Biochemist: The target is a TNase-like domain-containing protein from Moraxella, possibly just one domain of it: MQSNPSDDTNAITCRIVGISDGDTATCLDKQNQQLKIRFAQIDAPEKGQDFGQAAKKQLSELIFDKQVALAVHDKDRYGRTVAEVFVDGKNVNKLMVATGYAWAYRAYMTDSDYLLLETQAKSQGIGLWSAPNPIYPEDYRKAKKTN

The starting design is a 79-residue minibinder: QKEVYKELKELAKDAKKLFKKLKKSTKDKEERKKLDRQEKNILESIKDLIEFAKKFPSNLSIIYDAIAFLREQLIKLAQ

In silico complex, binder last:
């Protein structure tokens, strides 16, 4: 009668051991294998971009040295695990947008909650949205490549 | 669907009217810059909501939640 819950889950648990920037981290699984995580559906400021260090610090405060659960979406061309990351049942990807340290990534966004959270953060002028003309990270990357 | 676009356009119109009034009564240069930034953020959000409604017409409940939130923000600014 009861369905086997192990067949319904793609969850991975691991401990965060490194933060690269506001949407990229490294964790260790139970076999001490490193997983490089790209936070799904968000785009945080780049390391050299305005708010880049602030976004990295925000993510670190939320997850560094904590056990997390990953809801895996995909694996990208760099071998990174593209996932939504949960600590204590809270979606960290959504927290980064809600606190104004990441954009909803329009190109890859499938969950409309990200747009609502960005709208709320943006209209309240918090984090990124307190600055006069924040630069979208994709545009920052394009400008850096051109010159 | 048609109702959502009408509400979003009305919201943009109301926001423009409010910010015109607020900027007219604000003489401090830095405070006017903050108002410009707030207006830009709100109008860009409305534009994004219109684009989302076009792309995902079956998922409008989130748009109404966003409209309600933005209306509350305008009410606070008007006080």
């Amino acid at each position: 009668m009861q369905s086997n819950p192990s067949d319904d889950t793609n969850a991975i648990t691991c401990r965060i051991v490194g933060i690269s920037d506001g949407d990229t981290a490294t964790c260790l699984d139970k076999q001490n294998q490193q997983l490089k995580i790209r936070f799904a559906q968000i785009d945080a400021p780049e390391k050299g971009q305005d708010f880049g260090q602030a976004a990295k610090k925000q993510l670190s405060e939320l997850i560094f040295d904590k056990q997390v659960a990953l809801a895996v979406h995909d694996k990208d061309r760099y071998g990174r695990t593209v996932a939504e990351v949960f600590v204590d049942g809270k979606n960290v990807n959504k927290l980064m947008v809600a606190t104004g340290y990441a954009w909803a990534y329009r190109a890859y966004m499938t969950d409309s909650d990200y747009l609502l959270l960005e709208t709320q953060a943006k209209s309240q002028g918090i984090g990124l949205w307190s600055a006069p003309n924040p630069i979208y990270p994709e545009d920052y990357r394009k400008a850096k490549k051109t010159n | 669907q048609k109702e959502v676009y009408k509400e979003l356009k009305e919201l943009a119109k109301d926001a423009k009217k409010l910010f015109k009034k607020l900027k007219k009564s604000t003489k401090d240069k830095e405070e006017r810059k903050k108002l410009d930034r707030q207006e830009k953020n709100i109008l860009e959000s409305i534009k994004d909501l219109i684009e989302f409604a076009k792309k995902f017409p079956s998922n409008l409940s989130i748009i109404y939640d966003a409209i309600a939130f933005l209306r509350e923000q305008l009410i606070k600014l008007a006080q």

How does it sit?

Structural biologist: Every structure here is a computed model, and every binding outcome a prediction drawn from it. The binder's second and third helices lie against a target helix running from Ser112 to Gln124. Binder Leu49, Phe52, Ile62 and Leu70 cover target Leu115, Leu116 and Thr119. Alongside, binder Asn41 hydrogen-bonds to the target backbone, while Glu44 and Asp48 form salt bridges with target Lys122 and Arg106.

Biochemist: Each variant builds on the parent, the best design so far. What about Gln73Val? That third-helix glutamine only grazes target Ser123 and Gln124.

Structural biologist: The swap is predicted to be beneficial, so this becomes the parent. Valine just brushes Ser123, but binder Gln38 gains a hydrogen bond to that residue's backbone. A shorter side chain may let the neighboring helix settle in.

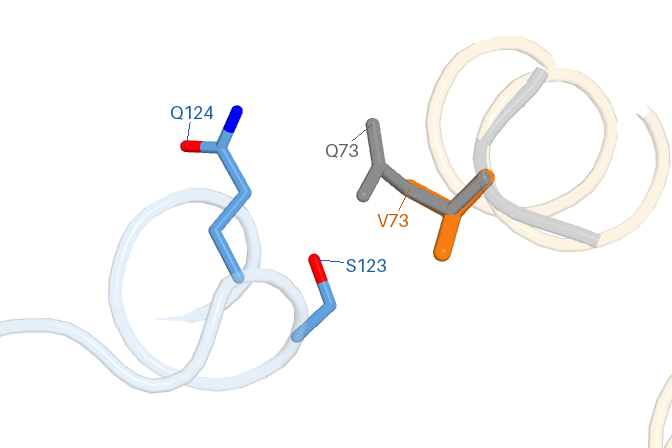
Gln73Val near target Ser123 and Gln124, with the old side chain gray, the new one orange and target residues blue. Dashes in these pictures mark polar contacts in a single prediction; a bond that most other predictions lack is treated as absent in the text.

Biochemist: And Gln38Arg, replacing the second-helix residue that makes that bond?

Structural biologist: It is predicted to be neutral, and the parent stays. Arginine keeps the bond and also rests against target Gln124. Either side chain can donate to a backbone carbonyl, which may be all this spot needs.

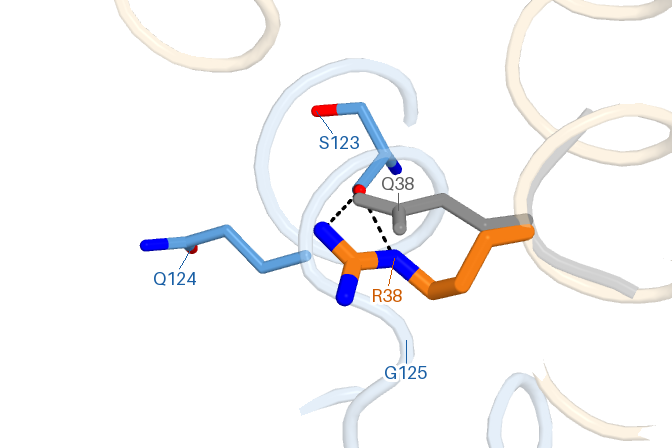
Gln38Arg beside target Ser123, Gln124 and Gly125.

Biochemist: Take Asn41Ala + Asp48Thr + Ala66Ile. Asn41 bonds to the backbone of target Lys122 and Trp129, Asp48 pairs with Arg106, and Ala66, on the third helix, skims Leu116 and Thr119.

Structural biologist: That variant falls far behind in the prediction, with no reliable placement on the target. Alanine cannot make asparagine's side-chain bonds, threonine lacks the charge, and isoleucine adds bulk. Any of these could be responsible.

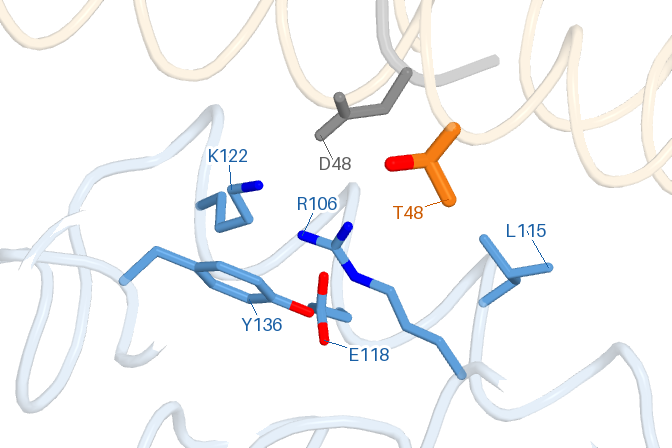
Asp48Thr among target Arg106, Leu115, Glu118, Lys122 and Tyr136.

Biochemist: How about Gln1Asn + Asp65Lys + Glu72Lys? Only Asp65 has a steady contact, lying against target Leu116 from the third helix.

Structural biologist: This is expected to be a stronger binder, and all three swaps carry forward. Lys65 still meets Leu116, and the others remain clear of the target, so the contacts don't explain the gain. Lysine's long hydrocarbon stem may suit a leucine neighbor, or the added positive charge may help.

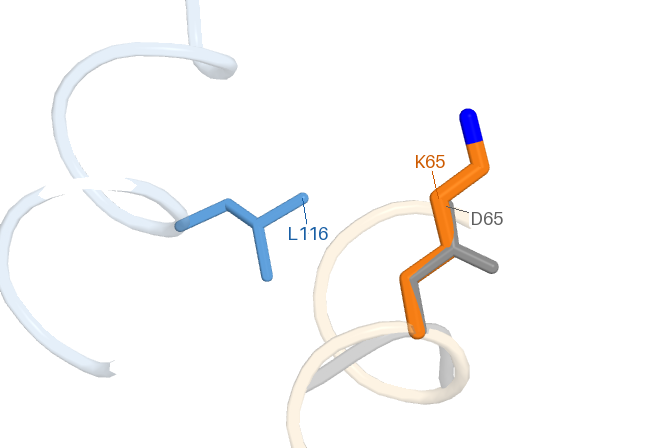
Asp65Lys next to target Leu116.

Biochemist: Now Ser45Lys + Leu49Ile + Asn59Ser. On the second helix, Ser45 lightly touches target Thr119 and Lys122, and Leu49 sits against Leu115. Asn59, in a loop, grazes Ser112.

Structural biologist: Together they are predicted to be strongly deleterious, and the binder finds no convincing pose. Lysine at 45 could crowd the interface and repel target Lys122, though the other swaps may contribute.

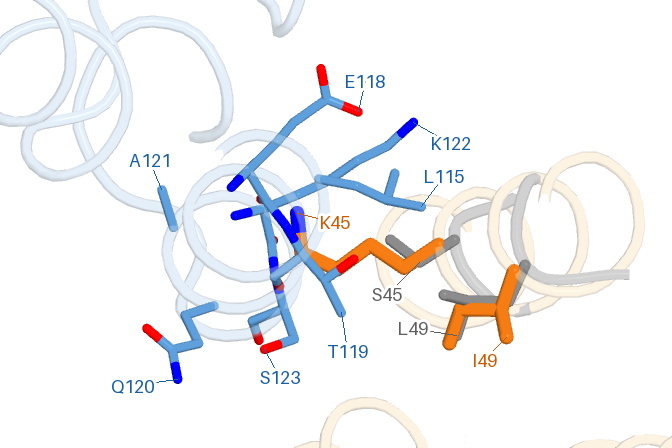
Leu49Ile and Ser45Lys, with the variant laid onto the parent's pose, near target Leu115, Thr119 and Lys122.

Biochemist: What of Lys40Arg + Ala66Gly + Leu70Gly? In this parent, Lys40 bonds to the backbone of target Pro132, Ala66 skims Leu116 and Thr119, and Leu70 leans on Thr119.

Structural biologist: A much weaker binder is expected. Arg40 keeps its bond, but Gly66 only brushes Leu116 and Gly70 loses touch with the target. Binder Ser45 and Leu49 move against Thr119, Asp48 replaces Glu44 as the partner of target Lys122, and Gln38's bond disappears. The glycines probably hollow out the interface and loosen the third helix.

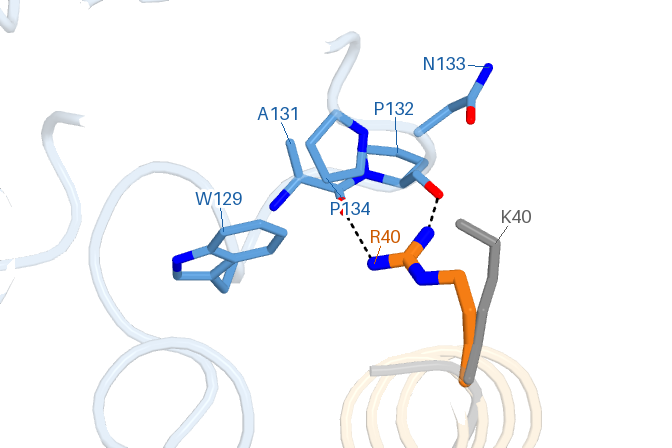
Lys40Arg near target Trp129, Pro132 and Asn133.

Biochemist: Consider Lys40Asn + Ala66Asn + Phe69Leu. Lys40 and Ala66 sit as before, and Phe69, on the third helix, lies across target Gln120 and Gln124.

Structural biologist: It comes out behind in the prediction. Asn40 no longer reaches the target. Asn66 contacts Leu116 and hydrogen-bonds to Thr119, while Leu69 meets both of those and Gln120 but misses Gln124. Binder Ile62 leaves Leu116, and Glu44 loses its salt bridge. The new contacts may come at the cost of the surrounding fit.

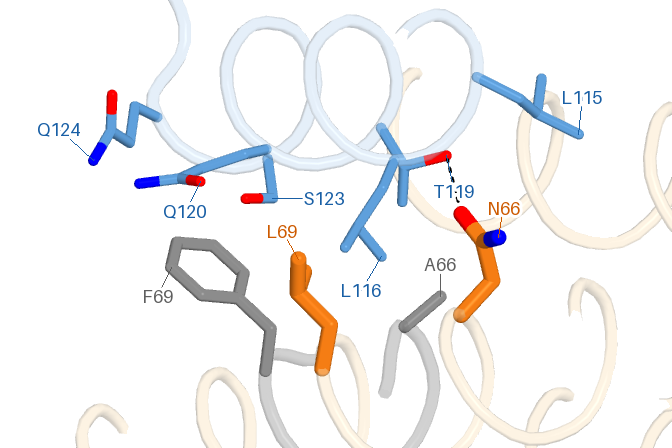
Phe69Leu and Ala66Asn near target Leu116, Thr119, Gln120 and Gln124.

Biochemist: And Arg37Tyr + Glu44Ile + Phe69Leu? Arg37, on the second helix, bonds to the backbone of target Ser130 and rests on Ala131 and Pro132. Glu44 pairs with Lys122, and Phe69 covers Gln120 and Gln124.

Structural biologist: The prediction puts it far behind. Tyr37 retains only Pro132, Leu69 only Gln120, and Ile44 hardly meets Lys122, which pairs with binder Asp48 instead. Thinner coverage and the missing glutamate are both plausible causes.

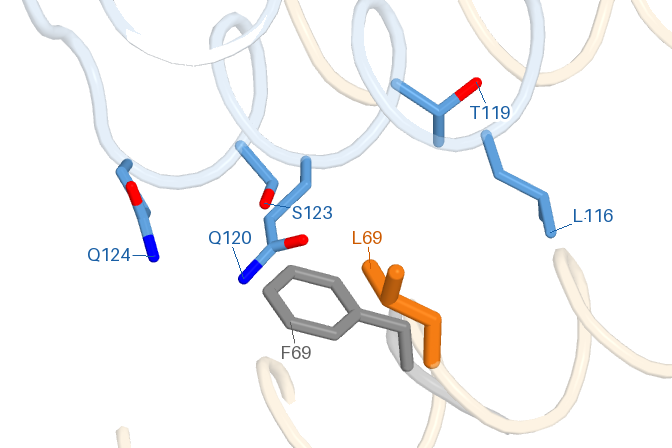
Phe69Leu near target Gln120, Ser123 and Gln124.

Biochemist: Then Arg37Val + Lys55Asp + Ile62Met? Arg37 holds that same target loop, Lys55 has no lasting contact, and Ile62, on the third helix, touches target Ser112 and Leu116.

Structural biologist: This one comes out ahead in the prediction and becomes the parent. Val37 gives up the hydrogen bond but stays against Ala131 and Pro132, and Asp55 remains off the target. Met62 keeps isoleucine's contacts and adds Leu115. Flexible methionine may fill that hydrophobic patch better, although the credit can't be divided among the swaps.

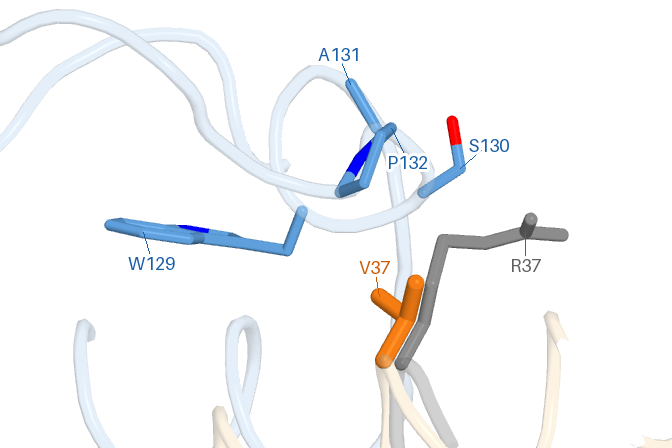
Arg37Val beside target Trp129, Ser130, Ala131 and Pro132.

Biochemist: What happens with Leu49Tyr + Phe69Ala + Leu70Met? The old residues cover target Leu115, the Gln120 and Gln124 pair, and Thr119, respectively.

Structural biologist: The set is predicted to be heavily deleterious. Tyr49 touches Leu115 and Thr119 and hydrogen-bonds to both, and Met70 keeps Thr119. However, Ala69 scarcely reaches Gln120, and binder Phe52 loses target Ser112. Losing the ring at 69, or wedging one in at 49, may outweigh the new bonds.

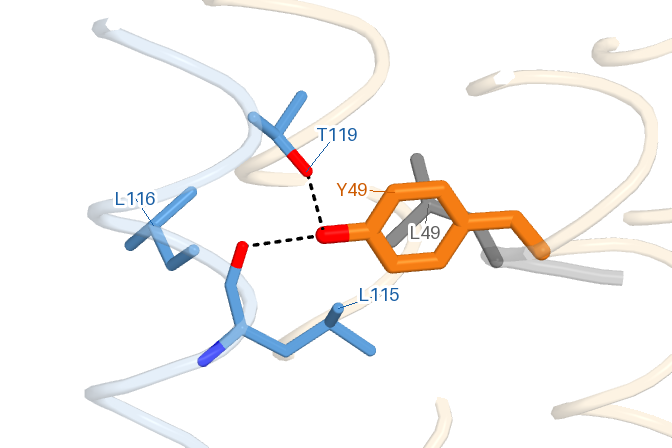
Leu49Tyr against target Leu115, Leu116 and Thr119.

Biochemist: Take Asn41Tyr + Glu44Asp + Leu49Glu. That changes the backbone bonds to target Lys122 and Trp129, the salt bridge to Lys122, and the contact with Leu115.

Structural biologist: It is expected to be a far weaker binder, and no dependable complex emerges. Tyrosine probably cannot fit where asparagine does, aspartate has less reach, and glutamate puts a charge against a leucine.

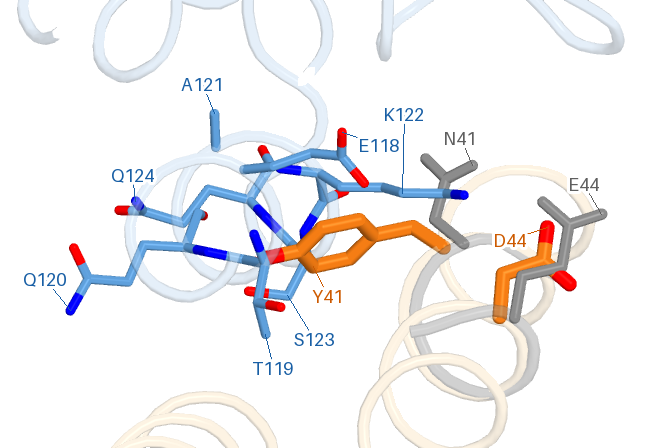
Asn41Tyr and Glu44Asp, with the variant laid onto the parent's pose, near target Glu118, Lys122 and Ser123.

Biochemist: What about Ala66Ile alone, where alanine makes only slight contact with target Leu116 and Thr119?

Structural biologist: By itself it is predicted to be strongly deleterious. Isoleucine presses against Leu115, Leu116 and Thr119, but binder Met62 and Lys65 both lose Leu116, and Phe69 loses Gln124. The extra bulk seems to prop the third helix away from the target. A light contact need not mean spare room.

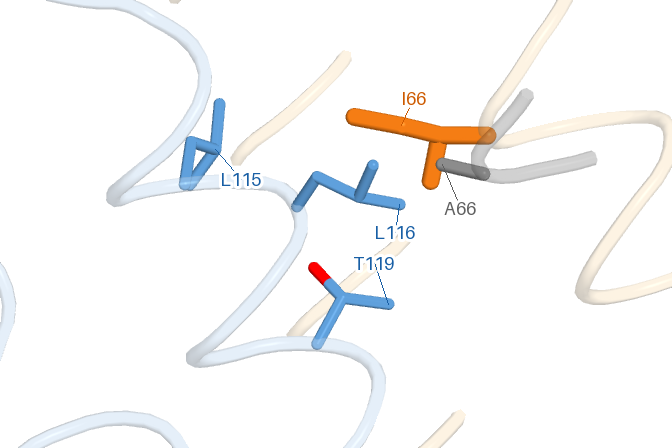
Ala66Ile against target Leu115, Leu116 and Thr119.

Biochemist: And Asp48Glu? The aspartate pairs with target Arg106 while sitting near the like charge of Glu118.

Structural biologist: It comes out level in the prediction, so Asp48 stays. Glutamate keeps the salt bridge and adds a hydrogen bond to target Tyr136, but is still close to Glu118. The site appears to accept either acid.

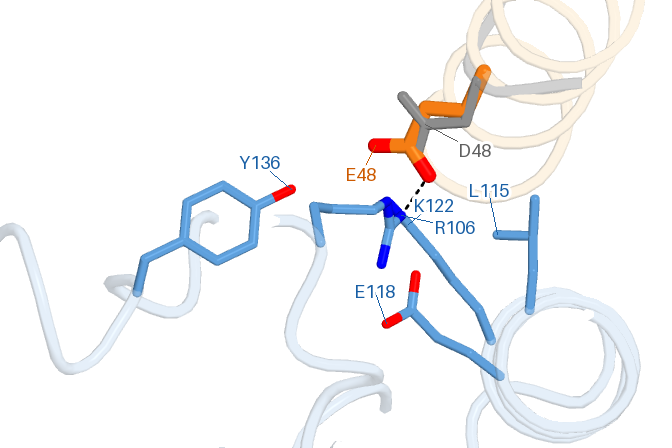
Asp48Glu among target Arg106, Glu118, Lys122 and Tyr136.

Biochemist: Now Ile42Thr + Glu44Gln + Met62Leu. Ile42 rests on target Ser123 from the second helix, Glu44 pairs with Lys122, and Met62 spans Ser112, Leu115 and Leu116.

Structural biologist: The variant lands well behind in the prediction, without a trustworthy pose. Glutamine cannot form the salt bridge, threonine offers less nonpolar surface, and leucine has less reach than methionine. Which matters most is unclear.

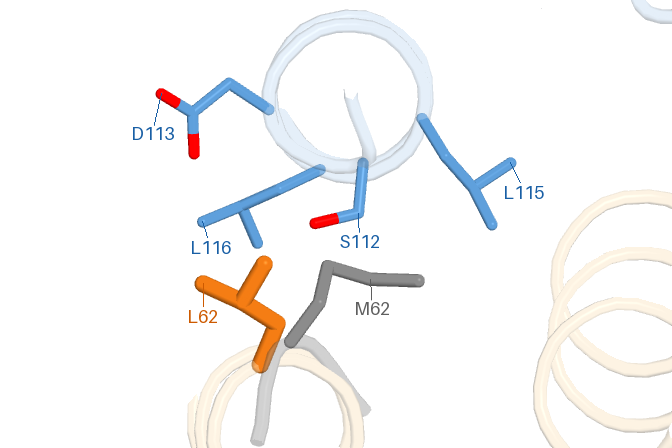
Met62Leu near target Ser112, Asp113, Leu115 and Leu116.

Biochemist: How about Asn41Gln + Lys65Arg + Phe69Tyr? Asn41 bonds to the backbone of target Lys122 and Trp129, Lys65 lies along Leu116, and Phe69 covers Gln120 and Gln124.

Structural biologist: The combination is expected to be a much weaker binder. Arg65 adds a salt bridge to target Asp113, and Tyr69 hydrogen-bonds to Gln124. Gln41 bonds to the backbone of Ala131 and Pro132 instead of its former partners, and binder Glu44 loses Lys122 to Asp48. The longer amide may shift the second helix, though no swap is isolated.

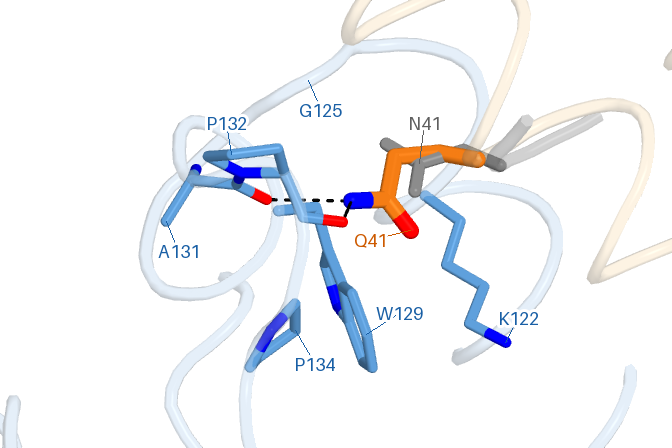
Asn41Gln among target Lys122, Trp129, Ala131 and Pro132.

Biochemist: What does Gln38Arg do in this parent, where glutamine still bonds to the backbone of target Ser123?

Structural biologist: Again it is predicted to be neutral, and Gln38 stays. Arginine preserves the bond and reaches target Gln124, a contact that apparently adds little.

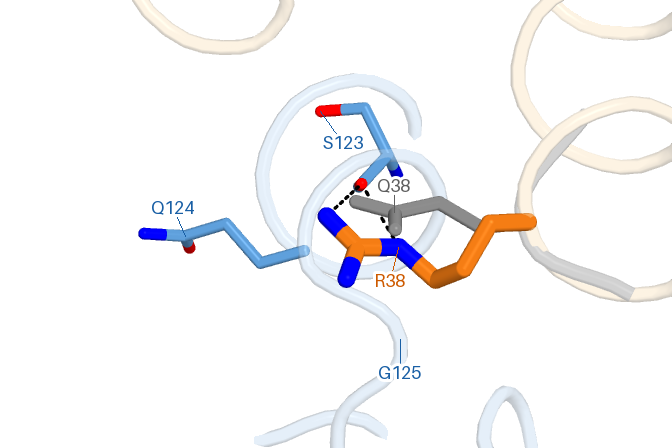
Gln38Arg alongside target Ser123, Gln124 and Gly125.

Biochemist: And Ile42Leu + Asp48Gln + Leu49Met? Those second-helix residues meet target Ser123, Arg106 and Leu115, respectively.

Structural biologist: They are predicted to be severely deleterious, leaving the binder's position unresolved. Removing the charge facing Arg106 is a plausible cause, since threonine at 48 also appears in a poor variant while glutamate is tolerated. The reshaped hydrophobic side chains could matter too.

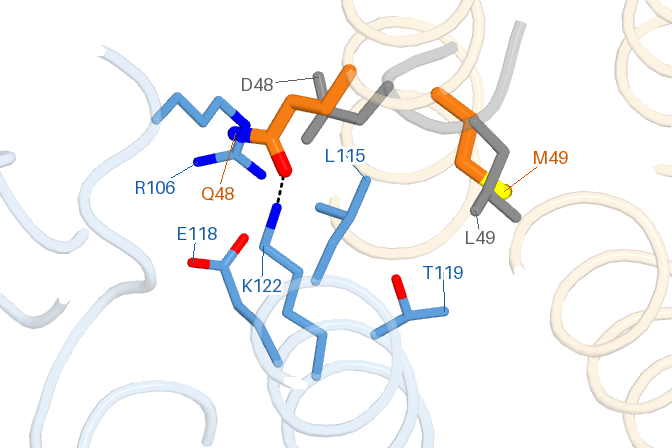
Asp48Gln and Leu49Met near target Arg106, Leu115, Glu118 and Lys122.

Biochemist: Which design is best overall?

Structural biologist: The one carrying Gln1Asn + Arg37Val + Lys55Asp + Ile62Met + Asp65Lys + Glu72Lys + Gln73Val. It comes out far ahead of the start in the prediction, with a confidently modeled interface: NKEVYKELKELAKDAKKLFKKLKKSTKDKEERKKLDVQEKNILESIKDLIEFAKDFPSNLSMIYKAIAFLRKVLIKLAQ

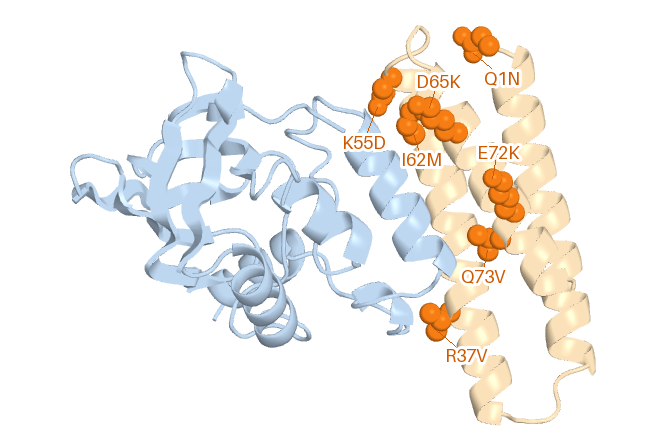
The whole final complex, with the target pale blue, the binder pale orange and side chains that differ from the start as orange spheres.

Biochemist: So what does this target want from a binder?

Structural biologist: The predictions favor a close-fitting hydrophobic face over target Leu115, Leu116 and Thr119, supplied by binder Leu49, Phe52, Met62 and Leu70, with a small alanine at 66. Binder Ile42 rests on target Ser123, and Phe69 covers Gln120 and Gln124. Valine is accommodated at 37, against target Ala131 and Pro132, and preferred to glutamine at 73.

On the polar side, they favor asparagine at binder position 41 for the backbone of target Lys122 and Trp129, glutamate at 44 for Lys122, either acid at 48 for Arg106, and a hydrogen-bond donor at 38 for Ser123.

The clearest thing to avoid is bulk at 66. Variants that replace Asn41, remove either acid, alter Leu49 or Phe69, or put glycines in the third helix also fare poorly in the predictions, though always with other swaps present. Extra contacts appear to be worth little when they displace the ones already holding the helices in place.